# A nanobody against a DUF5640 domain-containing protein

The nanobody covers a stretch of β-strands and the helix and loops beside them, a surface where small hydrophobic and aromatic side chains sit among acidic ones. The target is a DUF5640 domain-containing protein from Pseudomonadota.

Target sequence: MQERLERDAPLPTEMQGHWVDVDDPSTGLVVSGGEVTYSGQGVDYDYKLIGQADGAVTVSLKVNDESKDDTFQRSNITELVITPDGELHAYNVKFASQFARVSR

Starting nanobody: QVQLQESGGGLVQPGGSLRLSCAASGFTFSDSEMSWVRQAPGEGREWVSSIKADSGRTYYADSVKGRFTIARDNVKNTLYLLMDSLKSDDTAVYYCARYYRFLKELSWGQGTQVTVSS

Predicted starting complex, target first:
Amino acid sequence: MQERLERDAPLPTEMQGHWVDVDDPSTGLVVSGGEVTYSGQGVDYDYKLIGQADGAVTVSLKVNDESKDDTFQRSNITELVITPDGELHAYNVKFASQFARVSR
Amino acid sequence: QVQLQESGGGLVQPGGSLRLSCAASGFTFSDSEMSWVRQAPGEGREWVSSIKADSGRTYYADSVKGRFTIARDNVKNTLYLLMDSLKSDDTAVYYCARYYRFLKELSWGQGTQVTVSS
């Protein structure tokens, strides 16, 4: 079951904070409340679906305007997953990356 | 353990059709986004199509839009790629992928060869 929340509701606590791509430390992912920033660019989404699958915590970022969905899904990080091992994976329909939390 | 097994490839004339299948096991198929990816000889892997778990929405590379259809059967844990109007540029090994969930554990089948020859 997935829960639908509007953009301003926070993403799961497990996803909050600053993350870097494990293969490219110059590429960052920042989750702050309901805002998601990838490589310094905010993801302009309208609502999110939060759920669980195979022991992982999942978020799918969505837009209300279906005519913009294809471009949105191809141009942005749209899926975030905390694995059972605590790793963050983020992806869209074309690519995926693993992120590690920045220690501070 | 995740297992993916592709089938349905073959030799076909330009303009022909094929249906590829991917049998999946070892994970909750109905909760997974699934993709088709292809690799032509001497080239890197190219994303072809994806289908979302939550909405069933489908996404296609520009090179295959209007010709290919991705579908899933969550009862049979099977992913399909229906390929119409095939061209020589579609010649490749086609892989089913559970790509987005665990990058370190990226699971590919062995692939199925599609050859489009005039």
């Amino acid at each position: 079951m997935q829960e639908r929340l509007e953009r301003d509701a926070p993403l799961p606590t497990e996803m909050q904070g600053h993350w870097v791509d494990v293969d490219d430390p110059s590429t960052g992912l920042v989750v702050s409340g309901g805002e998601v920033t990838y490589s310094g660019q905010g993801v302009d989404y309208d609502y999110k679906l939060i759920g669980q699958a195979d022991g992982a915590v999942t978020v799918s970022l969505k837009v209300n305007d279906e005519s913009k969905d294809d471009t949105f899904q191809r141009s942005n990080i749209t899926e975030l997953v905390i694995t059972p091992d605590g790793e963050l994976h983020a992806y869209n329909v074309k690519f995926a990356s693993q992120f590690a939390r920045v220690s501070r | 353990q995740v297992q993916l097994q592709e089938s349905g490839g073959g030799l076909v004339q330009p303009g022909g059709s094929l249906r590829l299948s991917c049998a999946a096991s070892g994970f909750t198929f109905s909760d997974s986004e699934m993709s088709w990816v292809r690799q032509a000889p001497g080239e890197g892997r190219e994303w072809v199509s994806s289908i979302k778990a939550d909405s069933g929405r489908t996404y296609y590379a520009d090179s295959v839009k209007g010709r290919f259809t991705i579908a899933r059967d969550n009862v049979k844990n099977t992913l399909y790629l229906l390929m119409d109007s095939l061209k020589s540029d579609d010649t490749a090994v086609y892989y089913c992928a559970r790509y987005y969930r665990f990058l370190k554990e990226l699971s590919w089948g062995q692939g199925t060869q599609v050859t489009v020859s005039s």

Numbering runs sequentially along each chain, without an antibody scheme. All structures and binding effects here are computed, not measured, and may be mistaken. Each mutant edits the best nanobody so far, called the baseline.

## Mutant 1

Per the model, changing phenylalanine 102 to serine moves binding upward from the start. Neither side chain at this CDR3 position holds a steady target contact, but binder Tyr99 gains a hydrogen bond to the backbone of target Lys94, so the benefit may be indirect. Ser102 joins the baseline.

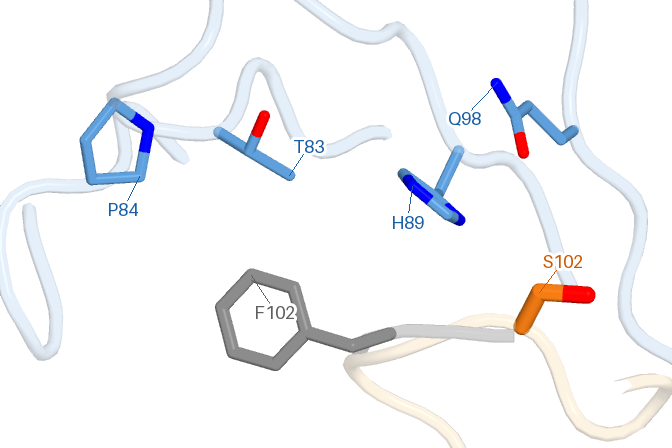
Phenylalanine 102 to serine, with the old side chain gray, the new one orange, and target Thr83, Pro84, His89 and Gln98 blue. The close-ups each come from a single predicted structure, whose polar contacts are dashed; the text goes by what most predictions agree on, which may be fewer bonds.

## Mutant 2

Relative to the baseline, changing tyrosine 100 to aspartate and arginine 101 to methionine is predicted to disfavor complex formation. In CDR3, Tyr100 rests against target Val81, while Arg101 has no lasting partner. The mutant cannot be placed reliably, which leaves the cause open, and both edits are dropped.

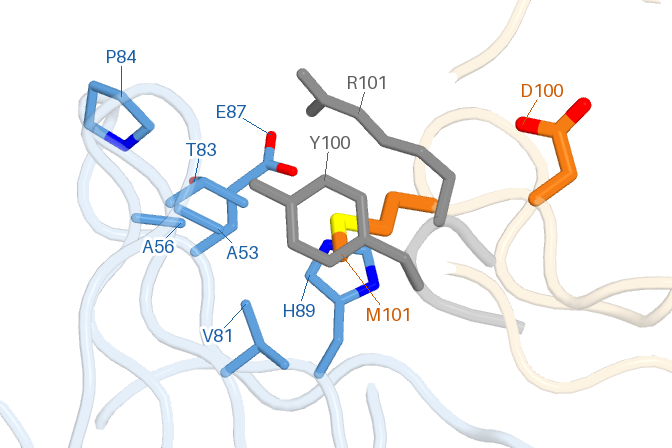
Tyrosine 100 to aspartate and arginine 101 to methionine, with target Val81, Thr83, Glu87 and His89.

## Mutant 3

Next is tyrosine 100 to arginine, and predicted affinity worsens. Arginine gives up the contact with target Val81 without finding another, and binder Tyr59 stops packing against target Asp69. A ring probably suits valine better than a charged group does, and Tyr100 stays.

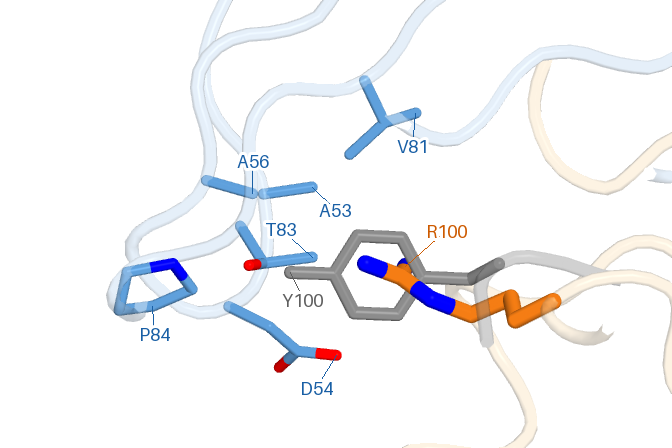
Tyrosine 100 to arginine, with target Asp54, Ala56, Val81 and Thr83.

## Mutant 4

After changing threonine 28 to phenylalanine and glutamate 33 to arginine, both in CDR1, modelled binding falls steeply. Thr28 hydrogen-bonds to target Asp54 through both side chain and backbone, while Glu33 lies against target Tyr91, near target Glu79. No dependable structure emerges for the mutant. Either larger side chain could be responsible, and neither is kept.

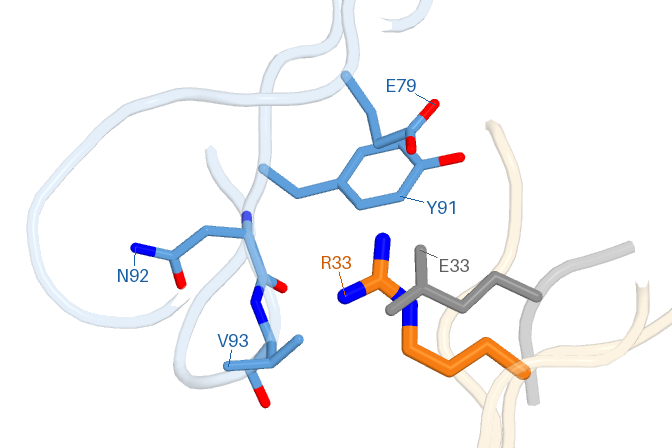
Glutamate 33 to arginine, with target Glu79, Tyr91, Asn92 and Val93.

## Mutant 5

Changing serine 55 to aspartate seems, in the model, to leave complex formation unaffected. This CDR2 serine has no steady partner, and aspartate only grazes target Lys62, perhaps too lightly for the opposite charges to matter. The baseline stands.

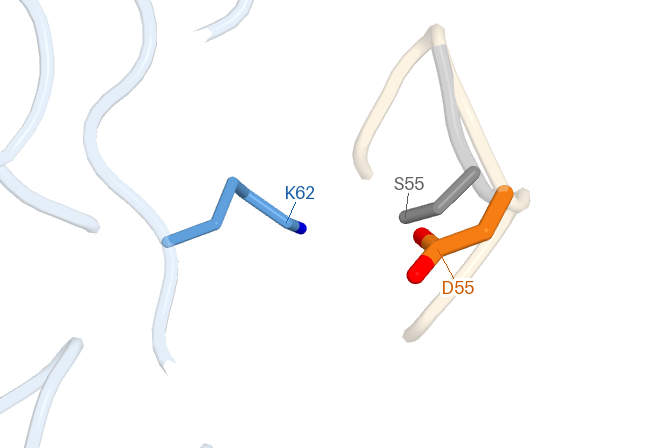
Serine 55 to aspartate, with target Lys62.

## Mutant 6

Here the edit is arginine 57 to threonine, and predicted affinity worsens greatly. This CDR2 arginine lies against target Asp69 and forms a salt bridge with it. The mutant's placement is uncertain, but a short, neutral threonine cannot supply that bridge, which plausibly explains the loss. Arg57 stays.

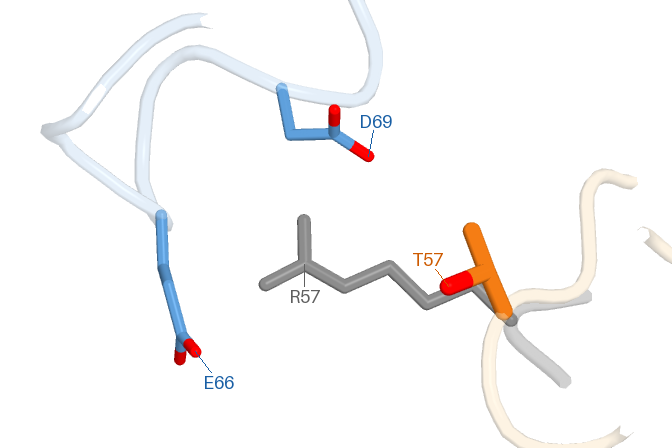
Arginine 57 to threonine, overlaid on the baseline pose, with target Glu66 and Asp69.

## Mutant 7

With phenylalanine 27 to leucine and tyrosine 59 to phenylalanine, computed binding moves far downward. Phe27 in CDR1 only brushes target Asp54. Tyr59 in CDR2 hydrogen-bonds to target Asp69 and packs against it, Asp70, Gln73 and Val93. The missing hydroxyl is a natural suspect, but the edits are not separated and the mutant has no reliable pose. Both are dropped.

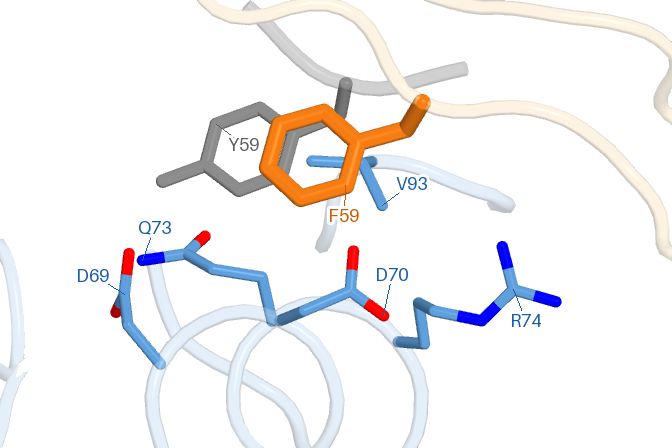
Tyrosine 59 to phenylalanine, with target Asp69, Asp70, Gln73 and Val93.

## Mutant 8

On its own, tyrosine 100 to aspartate is predicted to disfavor complex formation strongly. The model settles on no convincing complex, but a short carboxylate is probably a poor substitute for a ring against target Val81, especially on an acidic surface. The baseline is unchanged.

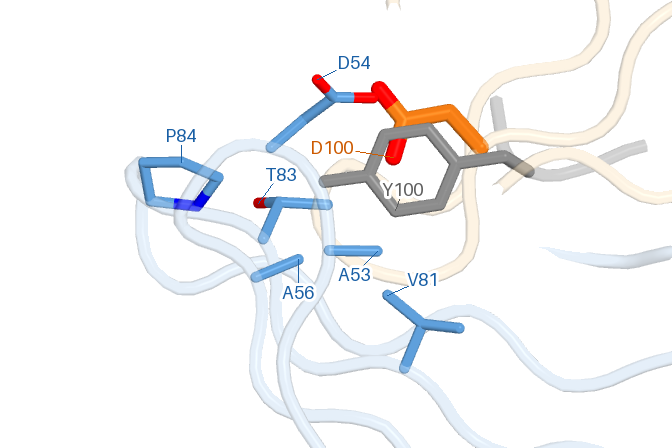
Tyrosine 100 to aspartate, overlaid on the baseline pose, with target Asp54, Val81 and Thr83.

## Mutant 9

Now comes glutamate 33 to asparagine, and predicted affinity improves greatly. Glutamate holds a negative charge close to target Glu79. Asparagine removes that charge and trades packing against target Tyr91 for a hydrogen bond to it. Together these apparently outweigh the loss of binder Tyr99's contact with target Ala96. Asn33 joins the baseline.

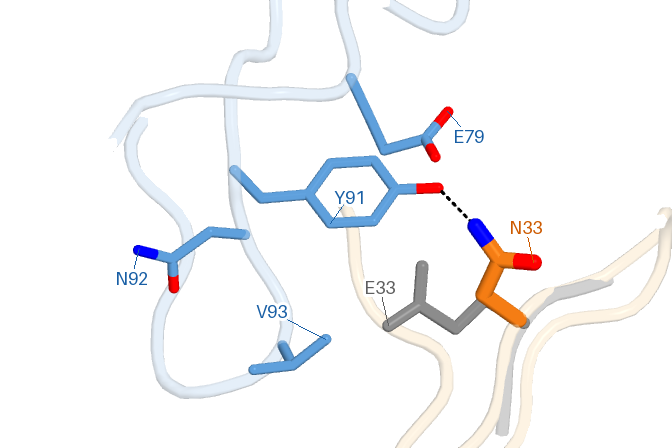
Glutamate 33 to asparagine, with target Glu79, Tyr91, Asn92 and Val93.

## Mutant 10

Per the model, changing leucine 103 to methionine moves binding neither up nor down. This CDR3 leucine sits against target Ala96, which methionine hardly reaches, suggesting that close packing there contributes little. The edit is not carried forward.

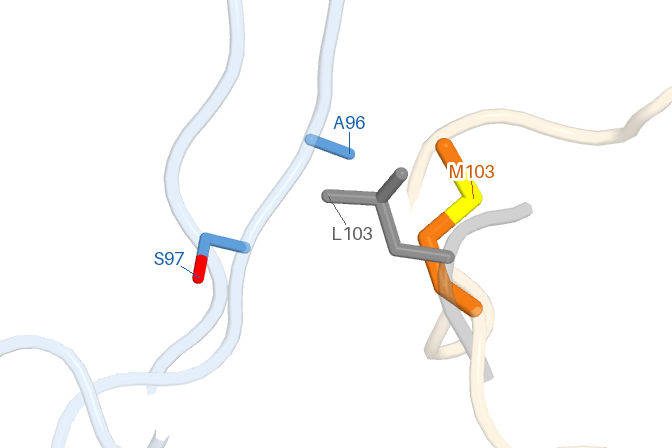
Leucine 103 to methionine, with target Ala96 and Ser97.

## Mutant 11

Relative to the baseline, threonine 28 to aspartate with leucine 103 to alanine is expected to disfavor complex formation. Position 28 loses both hydrogen bonds to target Asp54, possibly through repulsion between the acids, and alanine gives up target Ala96. Binder Asp62 gains a salt bridge to target Arg74, apparently too little to compensate. Either edit may carry the cost, and neither is kept.

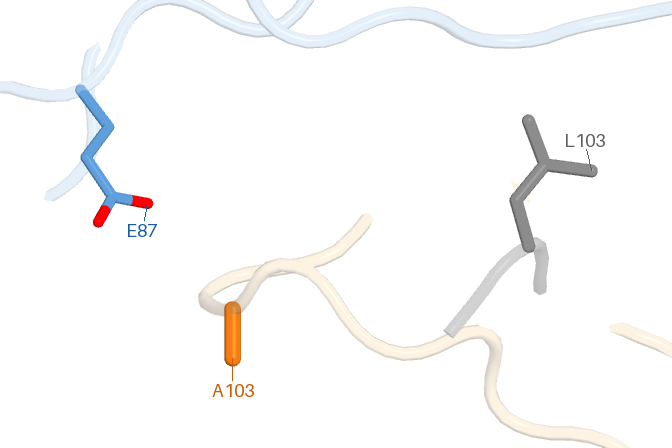
Leucine 103 to alanine, with the baseline overlaid on the new pose beside target Glu87.

## Mutant 12

The edit is arginine 57 to lysine, and predicted affinity is maintained. Lysine loses the packing against target Asp69 but keeps the salt bridge and adds another to target Glu66. Set beside the threonine result, this suggests that a long, positive side chain is what matters. The baseline keeps arginine.

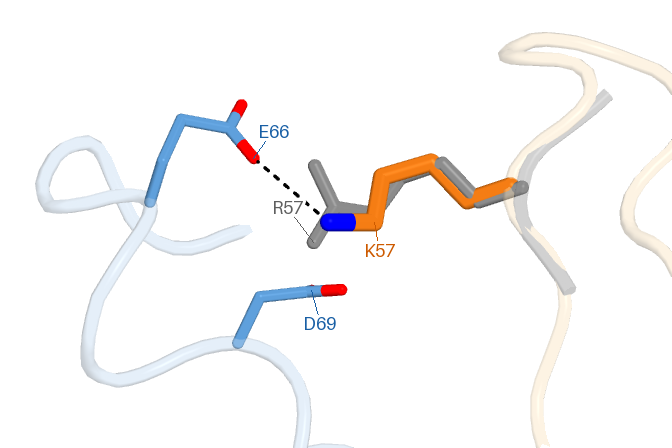
Arginine 57 to lysine, with target Glu66 and Asp69.

## Mutant 13

After tyrosine 99 to phenylalanine and tyrosine 100 to aspartate, modelled binding moves downward. The CDR3 ring at 99 keeps target Tyr91 but trades Asn92 and Val93 for Ala96. In this baseline, binder Tyr100 packs against target Val81, His89 and Tyr91, with a backbone hydrogen bond to His89, whereas aspartate merely skims Val81 and Tyr91. The salt bridge from binder Asp62 to target Arg74 appears again. Mutant 8 makes aspartate the likelier cause, and both edits are dropped.

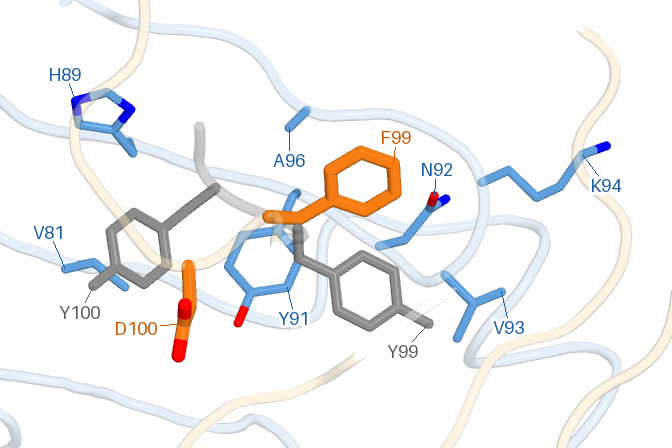
Tyrosine 99 to phenylalanine and tyrosine 100 to aspartate, with target Val81, His89, Tyr91, Val93 and Ala96.

## Mutant 14

Changing asparagine 33 to tryptophan seems, by prediction, to disfavor complex formation. The indole contacts target Glu79, Tyr91, Asn92 and Val93, but the hydrogen bond to Tyr91 goes and the nanobody shifts, presumably to make room. Binder Thr28 loses its bonds to target Asp54, and binder Lys52 nears the like-charged target Lys62. Target Arg74 loses packing from binder Trp47, though it gains a bridge to binder Asp62. Asn33 stays.

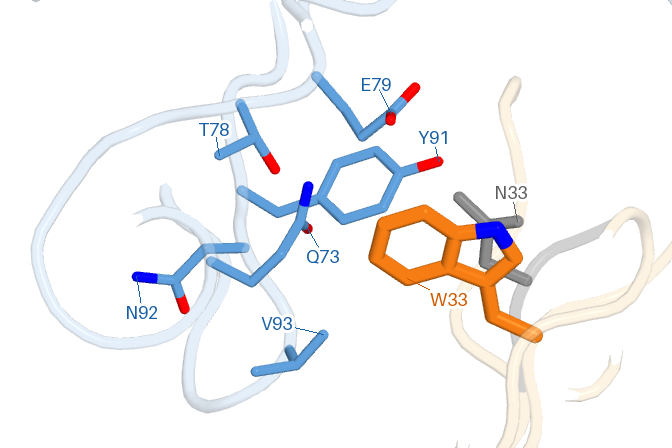
Asparagine 33 to tryptophan, with target Glu79, Tyr91, Asn92 and Val93.

## Mutant 15

This mutant pairs asparagine 33 to arginine with tyrosine 59 to phenylalanine, and predicted affinity worsens sharply. The edits replace the groups that hydrogen-bond to target Tyr91 and Asp69, respectively, and no trustworthy pose results. Each has now appeared in two poor pairs but never alone, so neither can be singled out. The baseline stands.

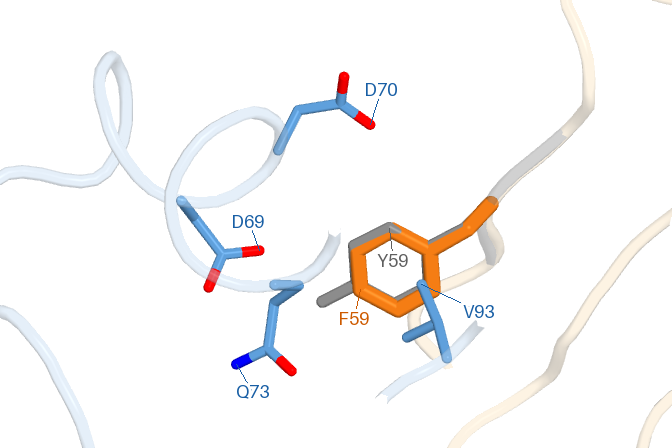
Tyrosine 59 to phenylalanine, overlaid on the baseline pose, with target Asp69, Asp70, Gln73 and Val93.

## Mutant 16

With aspartate 31 to serine and leucine 103 to serine, computed binding moves far upward. Position 31 in CDR1 only brushes target Ala53, before and after. Binder Ser103 leaves target Ala96 and hydrogen-bonds to target Glu87 through both side chain and backbone. Meanwhile, binder Arg98 loses its salt bridge to target Asp54, and binder Tyr99 its packing against target Asn92. The gain could reflect the new bonds, the removal of a negative charge, or both. The two serines join the baseline.

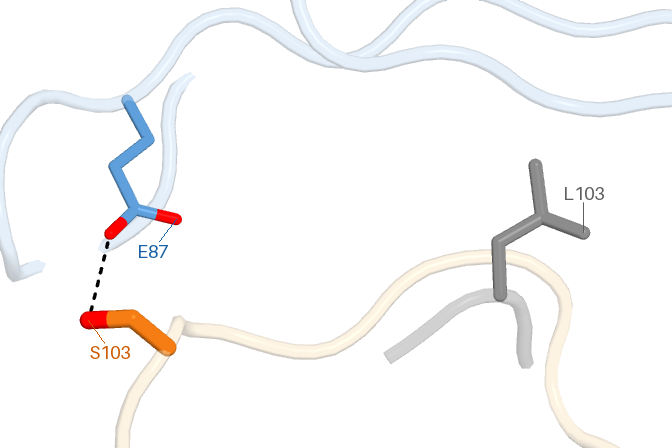
Leucine 103 to serine, with the previous baseline overlaid on the new pose beside target Glu87.

## The design and the target's preferences

The best design of the series is mutant 16, which carries Ser31, Asn33, Ser102 and Ser103. It is predicted to bind far better than the start, with a confidently modelled interface.

Final nanobody: QVQLQESGGGLVQPGGSLRLSCAASGFTFSSSNMSWVRQAPGEGREWVSSIKADSGRTYYADSVKGRFTIARDNVKNTLYLLMDSLKSDDTAVYYCARYYRSSKELSWGQGTQVTVSS

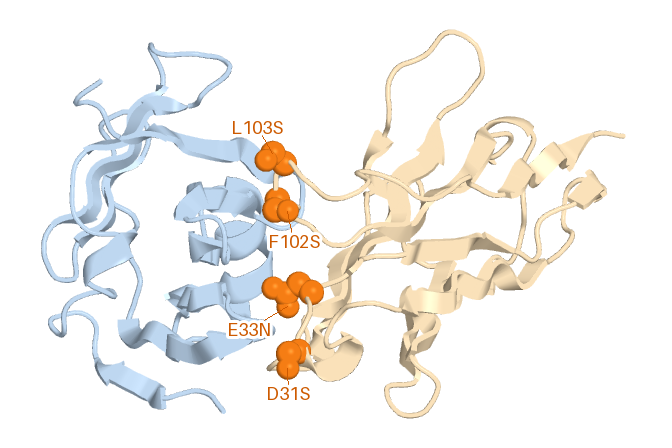
The final complex, with the target pale blue, the nanobody pale orange, and side chains that differ from the start as orange spheres.

The predictions favor a binder that meets this target's acids with hydrogen-bond donors and well-placed positive charges. At the helix, that means arginine or lysine at binder position 57 and tyrosine at 59, both engaging target Asp69. On the strands, it means a compact, neutral asparagine at 33 for target Glu79 and Tyr91, alongside an aromatic Tyr100 covering target Val81, Thr83 and His89. Serine is favored at 102, and at 31 and 103 as a pair.

Other contacts persist without being tested singly. Binder Thr28 hydrogen-bonds to target Asp54, binder Lys52 and Asp54 form salt bridges with target Glu79 and Lys62, and binder Trp47, Ser50 and Tyr99 gather around target Val93.

The predictions argue against an acid or a bulky ring at 33, a short neutral residue at 57, and a charge of either sign at 100.